The target was a lithostathine-1-beta-like protein from Syngnathinae, the pipefishes and seahorses.

Target sequence: MSVRLIVCLFIAVRKCKMAFTLRSFLLLCAIYGLFTNVSSDHKTQVKDNNCPKGWTRLDCHCYIYQPDARMLADAESVCNILGGNVVSIHSSLENAFVLELFEEGRDEDDSALWIGLHDTFNENEFLWLDGSDVDFTAFDEDSGEPDDSTSGCVSLAQDDGEWDTDPCSTDYPFICITEVLTHSH

Its site centred on a helix bearing hydrophobic L93, A96, F97 and L101 alongside acidic E100, E103 and E104. Nearby lay L58 on a strand and loops rich in acids, including D59, E108, D159 and D160. The binder was a 63-residue minibinder with two helices.

Starting binder: MSKPKFSEEEKAQLKELRKDIFDFAGENAGKKLSDEELAELKAKQALKKEVHKQFVANNRAKQ

Folding the sequences together gives this model.
């Protein structure tokens, strides 16, 4: 079996782990003439929920709301026990989805949600707790966010889904993220 | 400050607005939104935000 065929078949089988490389996958399959058979990753049917029970799917990730407010470090410990991390956000669409999960589960007193962004290692160097690239932000620029006077943790505001820096010791509810299982049964 | 208690009708309406955003997210998952699609998302969010604010205000007026 040639290396070219192995690479194309590997990409075709691992849809969710390769979702960000769909352009690369299509280019490789165009070279090998397999592009039409692997495009079935566009599902039009009710998909099997490849998320753990109680988790909600978006694309290749599973999300779960945690209503018990904790400081960010303790929230991350809870998410790690559940097999994930405090949520990372990489698009306006994902930000809207996370906000709606928060709205669905929150008490009316809950005004903000922890997300996994922080700059506690180096001031103004924001990092996701799950180690993913910081390729999207939604800071409230009209209110002067992010506030770069101290290192901090990042929350998502209930009213508009914009991000604020807050003291990491603040107790907020949170959302955990994990990856979708790649095989349905 | 007491927590607002939404009527069953208000809860159902908010649930419908939230479902509309969830469905939009699912339909457009894994792609980069066009300017038109992004504007549609923002319009759905703005509508839900406005309806929620109105329901909170209505429940305060019952005090």

Every structure and every statement about binding here came from computational prediction, not measurement. Each variant was made from the running best, initially the starting binder, and compared with it.

## Variant 1: four hydrophobic positions

The binder replacements were I to V at position 21, F to L at 22, A to V at 25 and L to V at 41. In the first helix, I21 had touched target E100, F22 target F97, E100 and L101, and A25 target L93 and F97. From the second, L41 had met target L93 and A96.

The variant ranked far worse, and no reliable complex emerged. Shrinking three side chains while enlarging another probably spoiled the fit against the target helix.

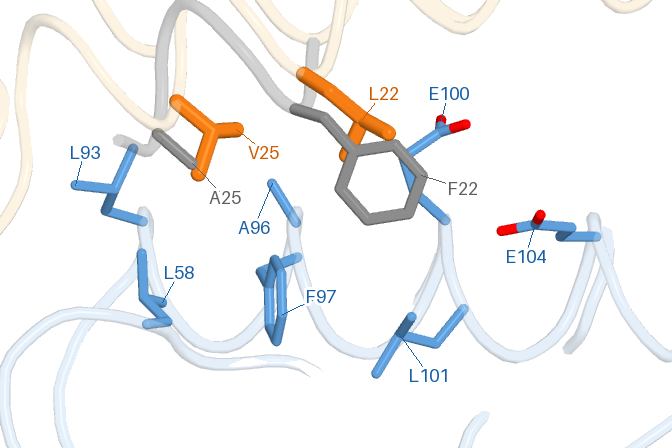
A to V at 25 and F to L at 22 near target L93, F97, E100 and L101, with old side chains gray, new ones orange and target residues blue. Throughout, dashed lines are the polar contacts of just the one model drawn; a bond that most other predictions lack is treated as absent in the text.

## Variant 2: the loops and position 53

This variant combined P to I at position 4, K to I at 5, S to T at 34 and K to H at 53. Only P4 had a steady partner, target E108.

It ranked better and became the running best. I4 still touched E108, the other three made no lasting contact, and binder K48 lost its packing against target E100. These contacts did not explain the gain.

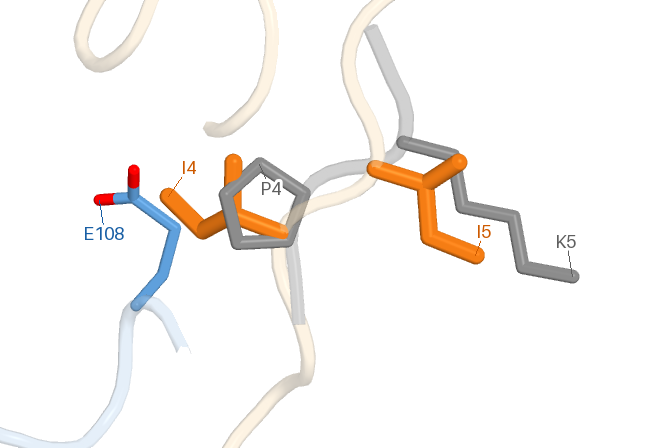
P to I at 4 and K to I at 5, with target E108.

## Variant 3: along the first helix

The replacements were F to K at position 6, R to Y at 18, I to N at 21 and F to H at 24. F6 had rested against target E108, R18 against E103 and E104, I21 against E100, and F24 against L93.

By the model, this binder was far less likely to bind, and its placement was uncertain. Making three hydrophobic contacts polar may have been costly, as may removing a positive charge beside glutamates.

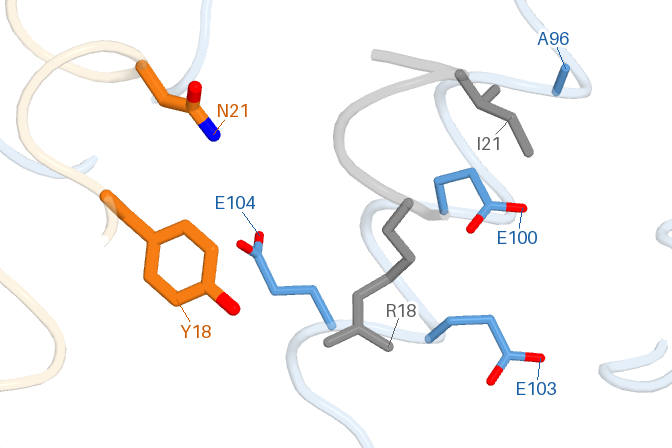
R to Y at 18 and I to N at 21, laid onto the earlier pose, with target E100, E103 and E104.

## Variant 4: both helices and their connecting loop

Here the binder received F to Y at position 22, A to I at 29, K to Y at 49 and H to K at 52. F22 had contacted target F97, E100 and L101, A29 target L58 and D59, and K49 target D159. H52 had hydrogen-bonded to target R106 and E108.

The ranking fell steeply, with no dependable pose. A buried hydroxyl at 22 or crowding at 29 could have been responsible, but neither was tested alone.

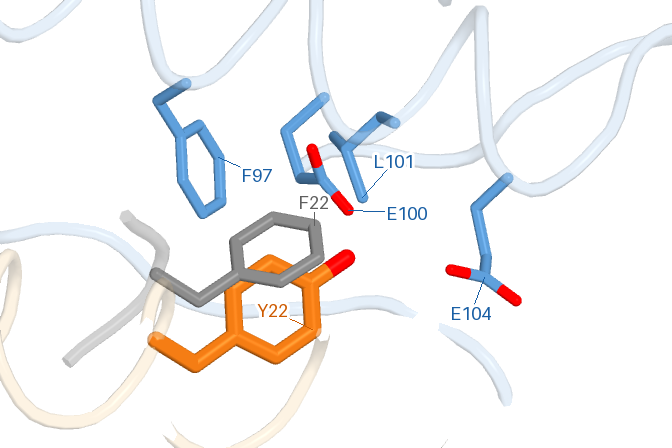
F to Y at 22, with target F97, E100, L101 and E104.

## Variant 5: around target L93

The replacements were F to L at position 6, A to L at 25, N to Q at 28 and L to I at 33. F6 had touched target E108 and A25 target L93 and F97. Binder L33 had also leaned on L93, which N28 only grazed.

The model rated binding much less likely and could not settle on a complex. As with valine earlier, leucine may have been too large for the space at 25.

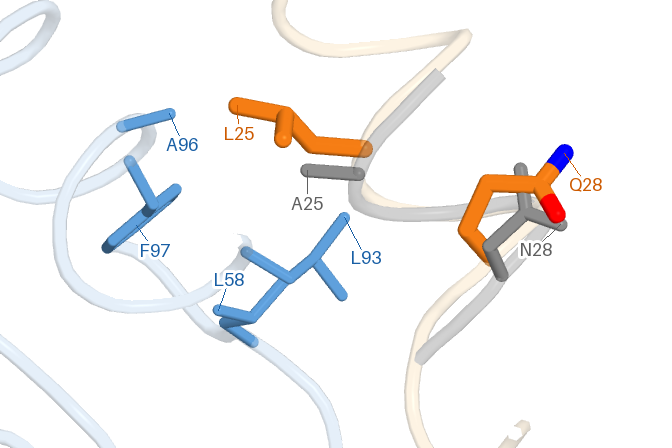
A to L at 25 and N to Q at 28, with target L58, L93, A96 and F97.

## Variant 6: positions 24 and 49

F to E at position 24 came with K to N at 49. The phenylalanine had covered target L93, and the lysine had lain against target D159.

This pair ranked far worse and gave no trustworthy pose. Both replacements made the binder more negative against an acidic site, and glutamate was probably a poor partner for leucine.

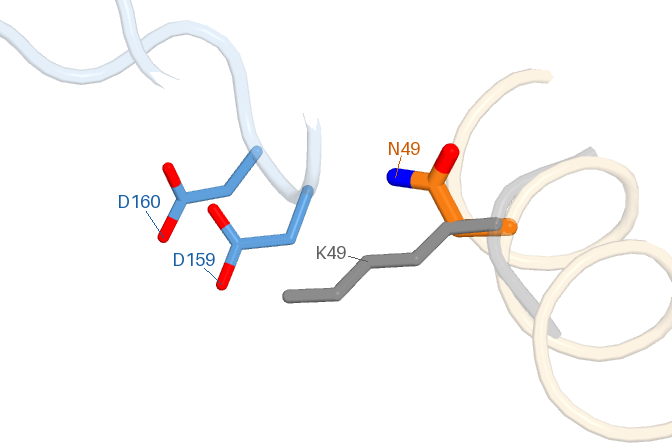
K to N at 49, laid onto the earlier pose, with target D159 and D160.

## Variant 7: positions 26 and 52

The binder took G to Y at position 26 and H to R at 52. G26 had only brushed target L58, while H52 had hydrogen-bonded to target R106 and E108.

By the model, the variant was far more likely to bind, and it became the running best. Y26 now packed against target L58 and F97. R52 formed a salt bridge with E108, despite lying near the like-charged R106. Binder K48 regained its packing on target E100 but lost a salt bridge to E103, and I4 left E108. The ring plausibly covered exposed hydrophobic surface while arginine added a charge pair, though their shares could not be separated.

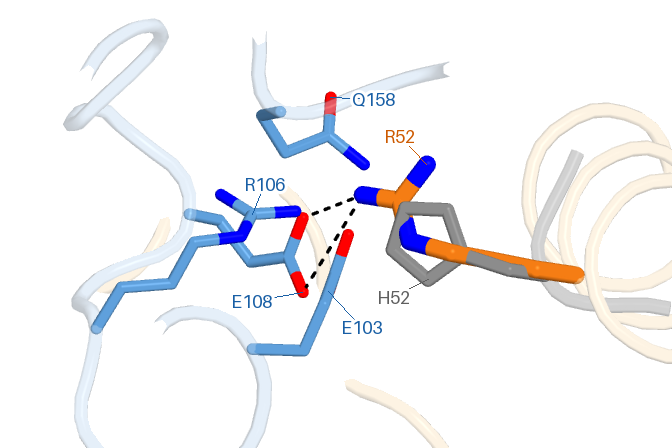
H to R at 52, with target E103, R106, E108 and Q158.

## Variant 8: facing target A96 and E100

The replacements were F to H at position 6, I to V at 21, L to W at 41 and Q to K at 45. F6 had met target E108, I21 target E100, and L41 target S92, L93 and A96. Q45 had just reached A96.

The result ranked much worse, without a credible complex. Tryptophan may have been too bulky to sit against the target helix.

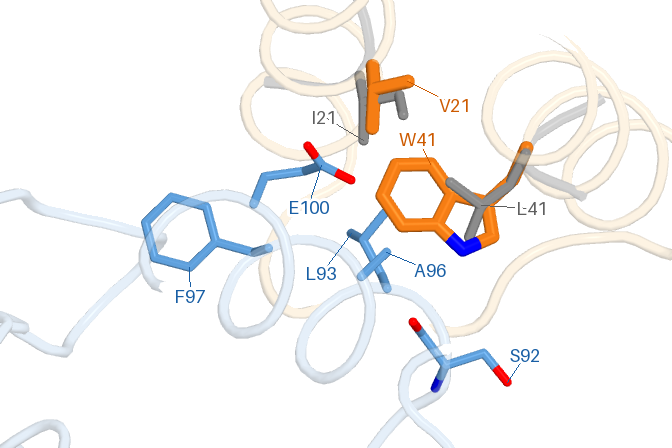
L to W at 41 and I to V at 21, laid onto the earlier pose, with target S92, L93, A96 and E100.

## Variant 9: polar contacts and a glycine

This variant carried K to Y at position 3, R to L at 18, G to N at 30 and Q to F at 45. R18 had lain against target E100 and E104. K3, G30 and Q45 had only skimmed target D109, D59 and A96, respectively.

Predicted binding became far less likely, and the pose was unresolved. Losing two positive charges near acidic residues was one possible cause.

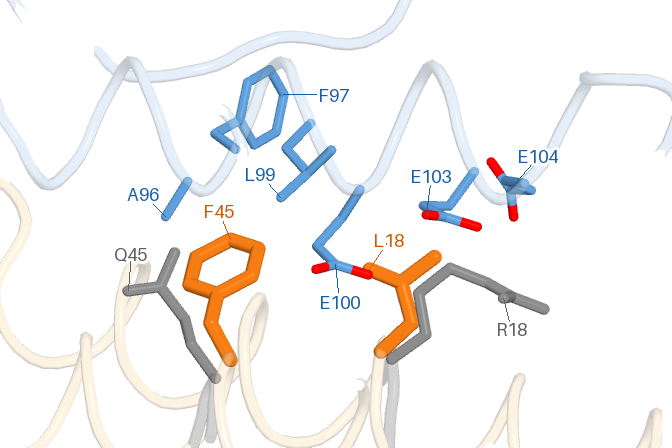
R to L at 18 and Q to F at 45, laid onto the earlier pose, with target A96, E100 and E104.

## Variant 10: the second helix

L to F at position 41 was paired with K to R at 49. L41 had touched target S92, L93 and A96, and K49 had formed a salt bridge with target D159.

The variant ranked far worse. In a shifted pose, F41 kept L93 and A96, but R49 lost the salt bridge and only grazed its neighbours. Binder F24 and A25 came off target L93, and R18 left E100. New contacts, including a salt bridge from binder R18 to target E104, apparently did not compensate. The larger side chains may have pushed the binder out of place.

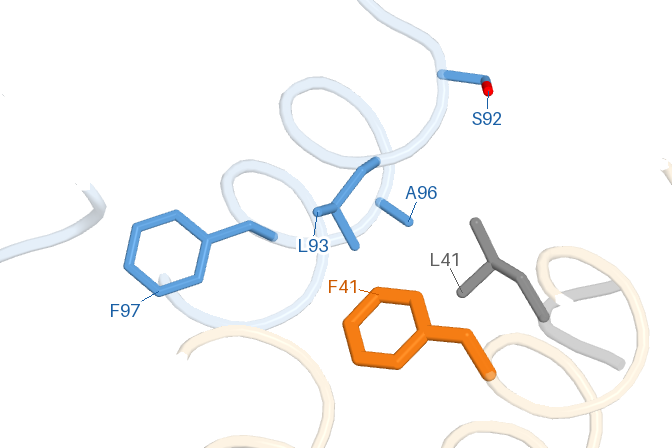
L to F at 41, with target S92, L93, A96 and F97.

## Variant 11: changes of charge

The replacements were S to K at position 2, F to K at 6, R to H at 18 and K to D at 48. S2 had no steady partner. F6 had touched target E108, R18 target E100 and E104, and K48 had formed a salt bridge with E100.

The model judged this binder far less likely to bind and placed it with little confidence. Aspartate at 48 probably turned attraction to E100 into repulsion.

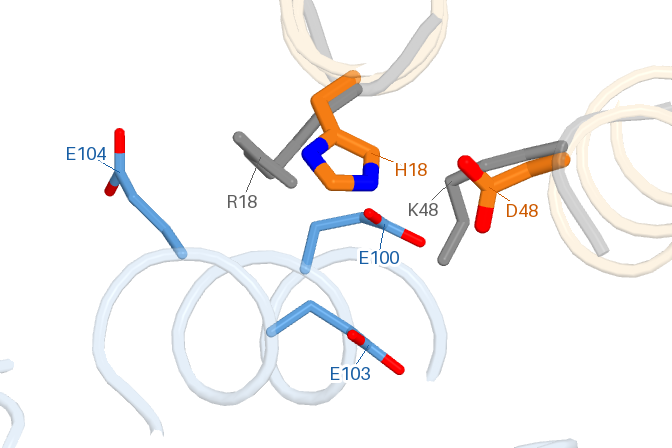
R to H at 18 and K to D at 48, laid onto the earlier pose, with target E100, E103 and E104.

## Variant 12: near the chain ends

S to A at position 2 accompanied N to E at 58. Neither old residue had held any lasting contact with the target.

The ranking was essentially unchanged, so the running best stayed. The new side chains also made no steady contact, which probably explained the tolerance.

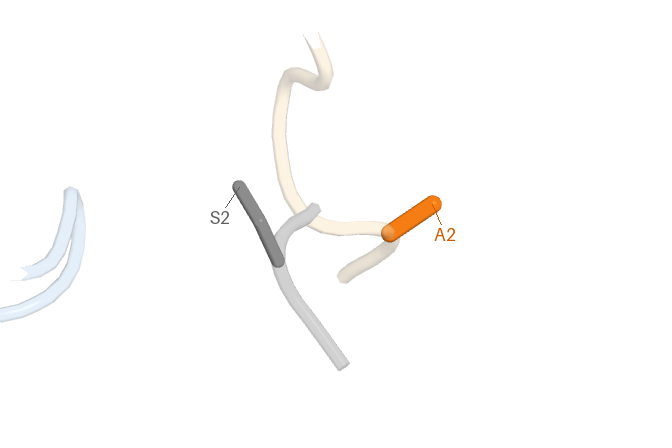
S to A at 2, with the old binder laid onto the new pose and no target residue close enough to draw.

## Variant 13: two aromatic replacements

The binder received Y to F at position 26 and L to Y at 41. Y26 had packed against target L58 and F97, and L41 against target S92, L93 and A96.

This variant ranked far worse and lacked a convincing pose. Another ring at 41 was a likely culprit, although the lost hydroxyl at 26 could also have mattered.

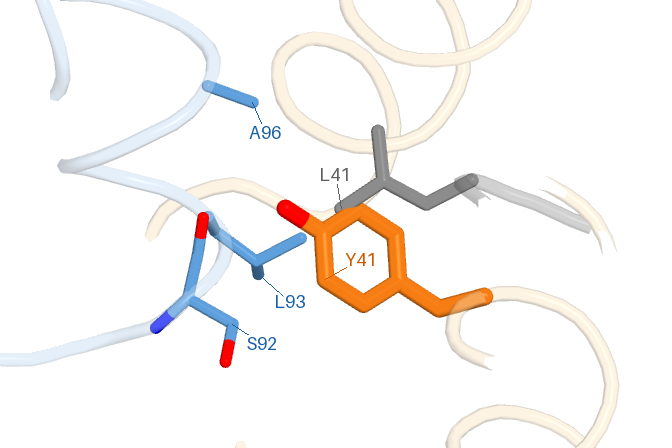
L to Y at 41, with target S92, L93 and A96.

## Variant 14: across the target helix

The replacements were I to K at position 21, F to L at 24, L to F at 41 and K to R at 48. I21 and K48 had both contacted target E100, the latter through a salt bridge. F24 had touched target L93, and L41 target S92, L93 and A96.

By the model, binding was much less likely, and no firm pose appeared. Offering E100 positive partners was not enough, perhaps because the hydrophobic packing was disturbed.

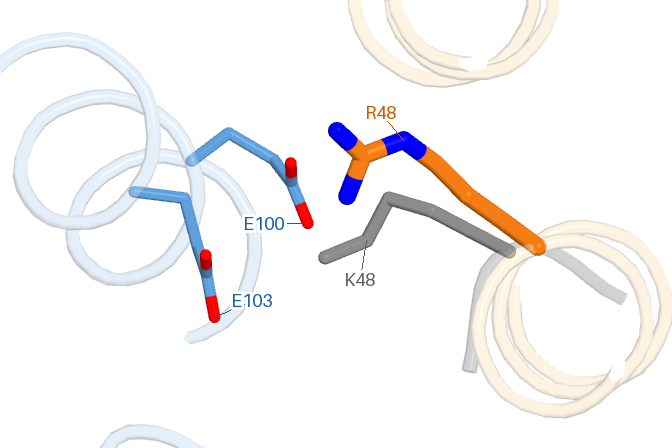
K to R at 48, laid onto the earlier pose, with target E100 and E103.

## Variant 15: the leading loop and first helix

This variant combined S to K at position 2, F to R at 6, R to K at 18 and N to M at 28. S2 had lacked a steady partner, while F6 had met target E108, R18 target E100 and E104, and N28 target L93.

It ranked far worse. K2 stayed free and M28 touched L93. Binder R6, K18 and R52 gained salt bridges to target E108, E104 and E103, respectively. However, K18 no longer packed on E100, binder A25 lost target F97, and A29 lost target L58. Exposed charge pairs seemed a poor exchange for close packing.

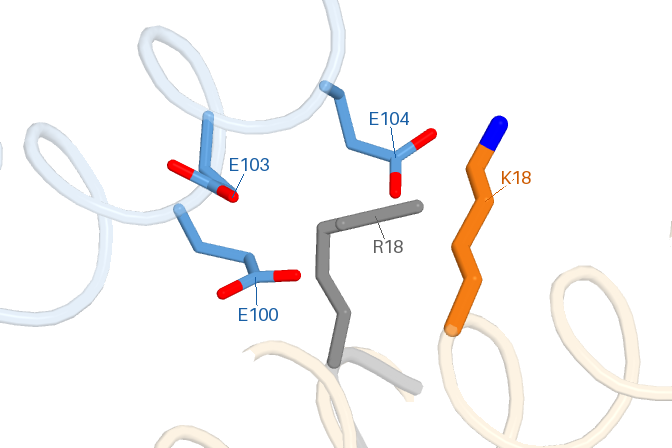
R to K at 18, with target E100, E103 and E104.

## Variant 16: side-chain size

The replacements were S to D at position 2, I to V at 21, A to G at 25 and A to L at 29. S2 had been free of steady contacts. I21 had touched target E100, A25 target L93 and F97, and A29 target L58 and D59.

The ranking dropped sharply, and the pose became unreliable. Glycine may have removed packing and destabilized the helix, while leucine may have crowded target L58.

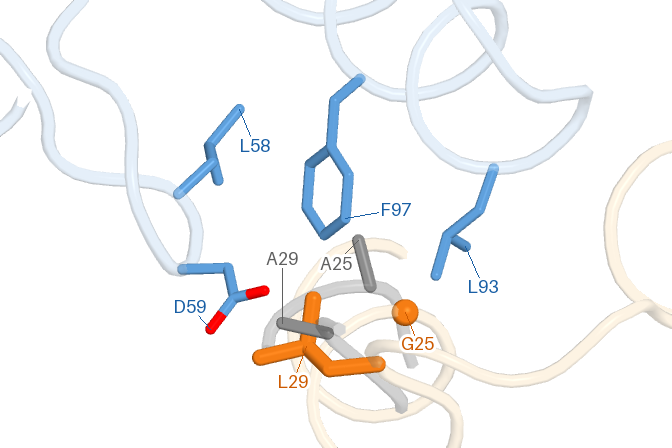
A to L at 29 and A to G at 25, with target L58, D59, L93 and F97.

## Variant 17: position 28 and three outlying positions

The binder took N to H at position 28, K to E at 32, N to E at 58 and N to E at 59. Only N28 had a steady contact, with target L93.

The variant ranked better and became the running best. H28 still packed against L93, and none of the glutamates engaged the target steadily. The contacts left the gain unexplained, although the replacement at 58 had earlier been part of a neutral pair.

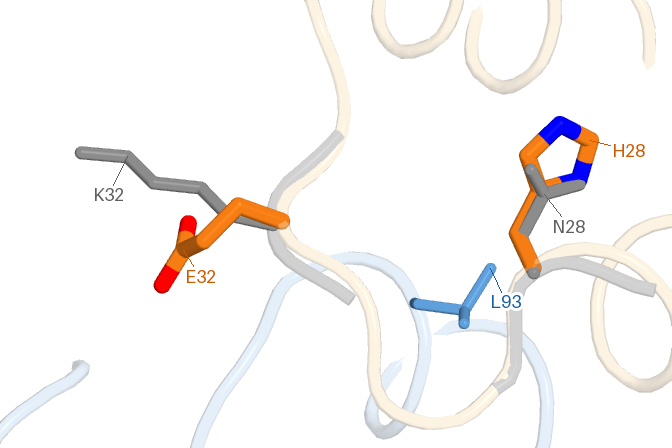
N to H at 28 and K to E at 32, with target L93.

## The overall best design

Variant 17 was the overall best, carrying the replacements from variants 2, 7 and 17. It ranked far better than the start, with a confidently predicted interface.

Final binder: MSKIIFSEEEKAQLKELRKDIFDFAYEHAGKELTDEELAELKAKQALKKEVRHQFVAEERAKQ

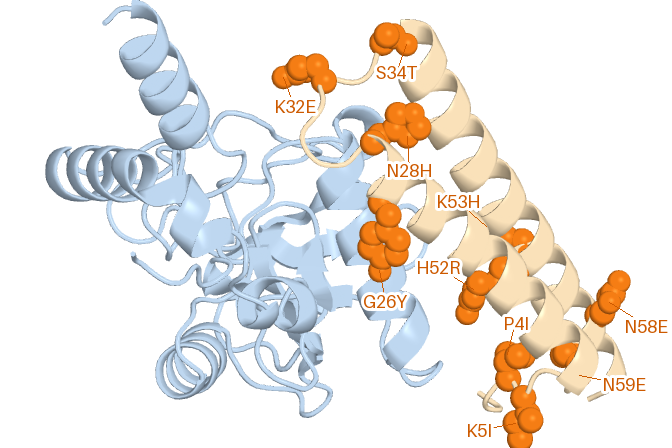
The final complex, with the target pale blue, the binder pale orange and side chains that differ from the start as orange spheres.

## What this target wanted

The predictions favored a closely fitted hydrophobic centre. Binder F22, F24, A25, H28, L33 and L41 covered the patch around target L93 and F97, while Y26 and A29 reached target L58. Binder I21 and R18 lay against target E100, and F6 against E108. Alanine at 25 and 29, isoleucine at 21 and leucine at 41 appeared to be the preferred sizes.

Around that centre, the predictions favored positive side chains facing target acids: K48 with E100, K49 with D159 and D160, and R52 with E108. Binder H53 added a hydrogen bond to target D159.

They argued against rings at 41, larger residues at 25 or 29, acids at 24 or 48, and trading packing for extra salt bridges. Glutamates were tolerated away from the interface. Because replacements always came in groups, each single-position preference remained an inference.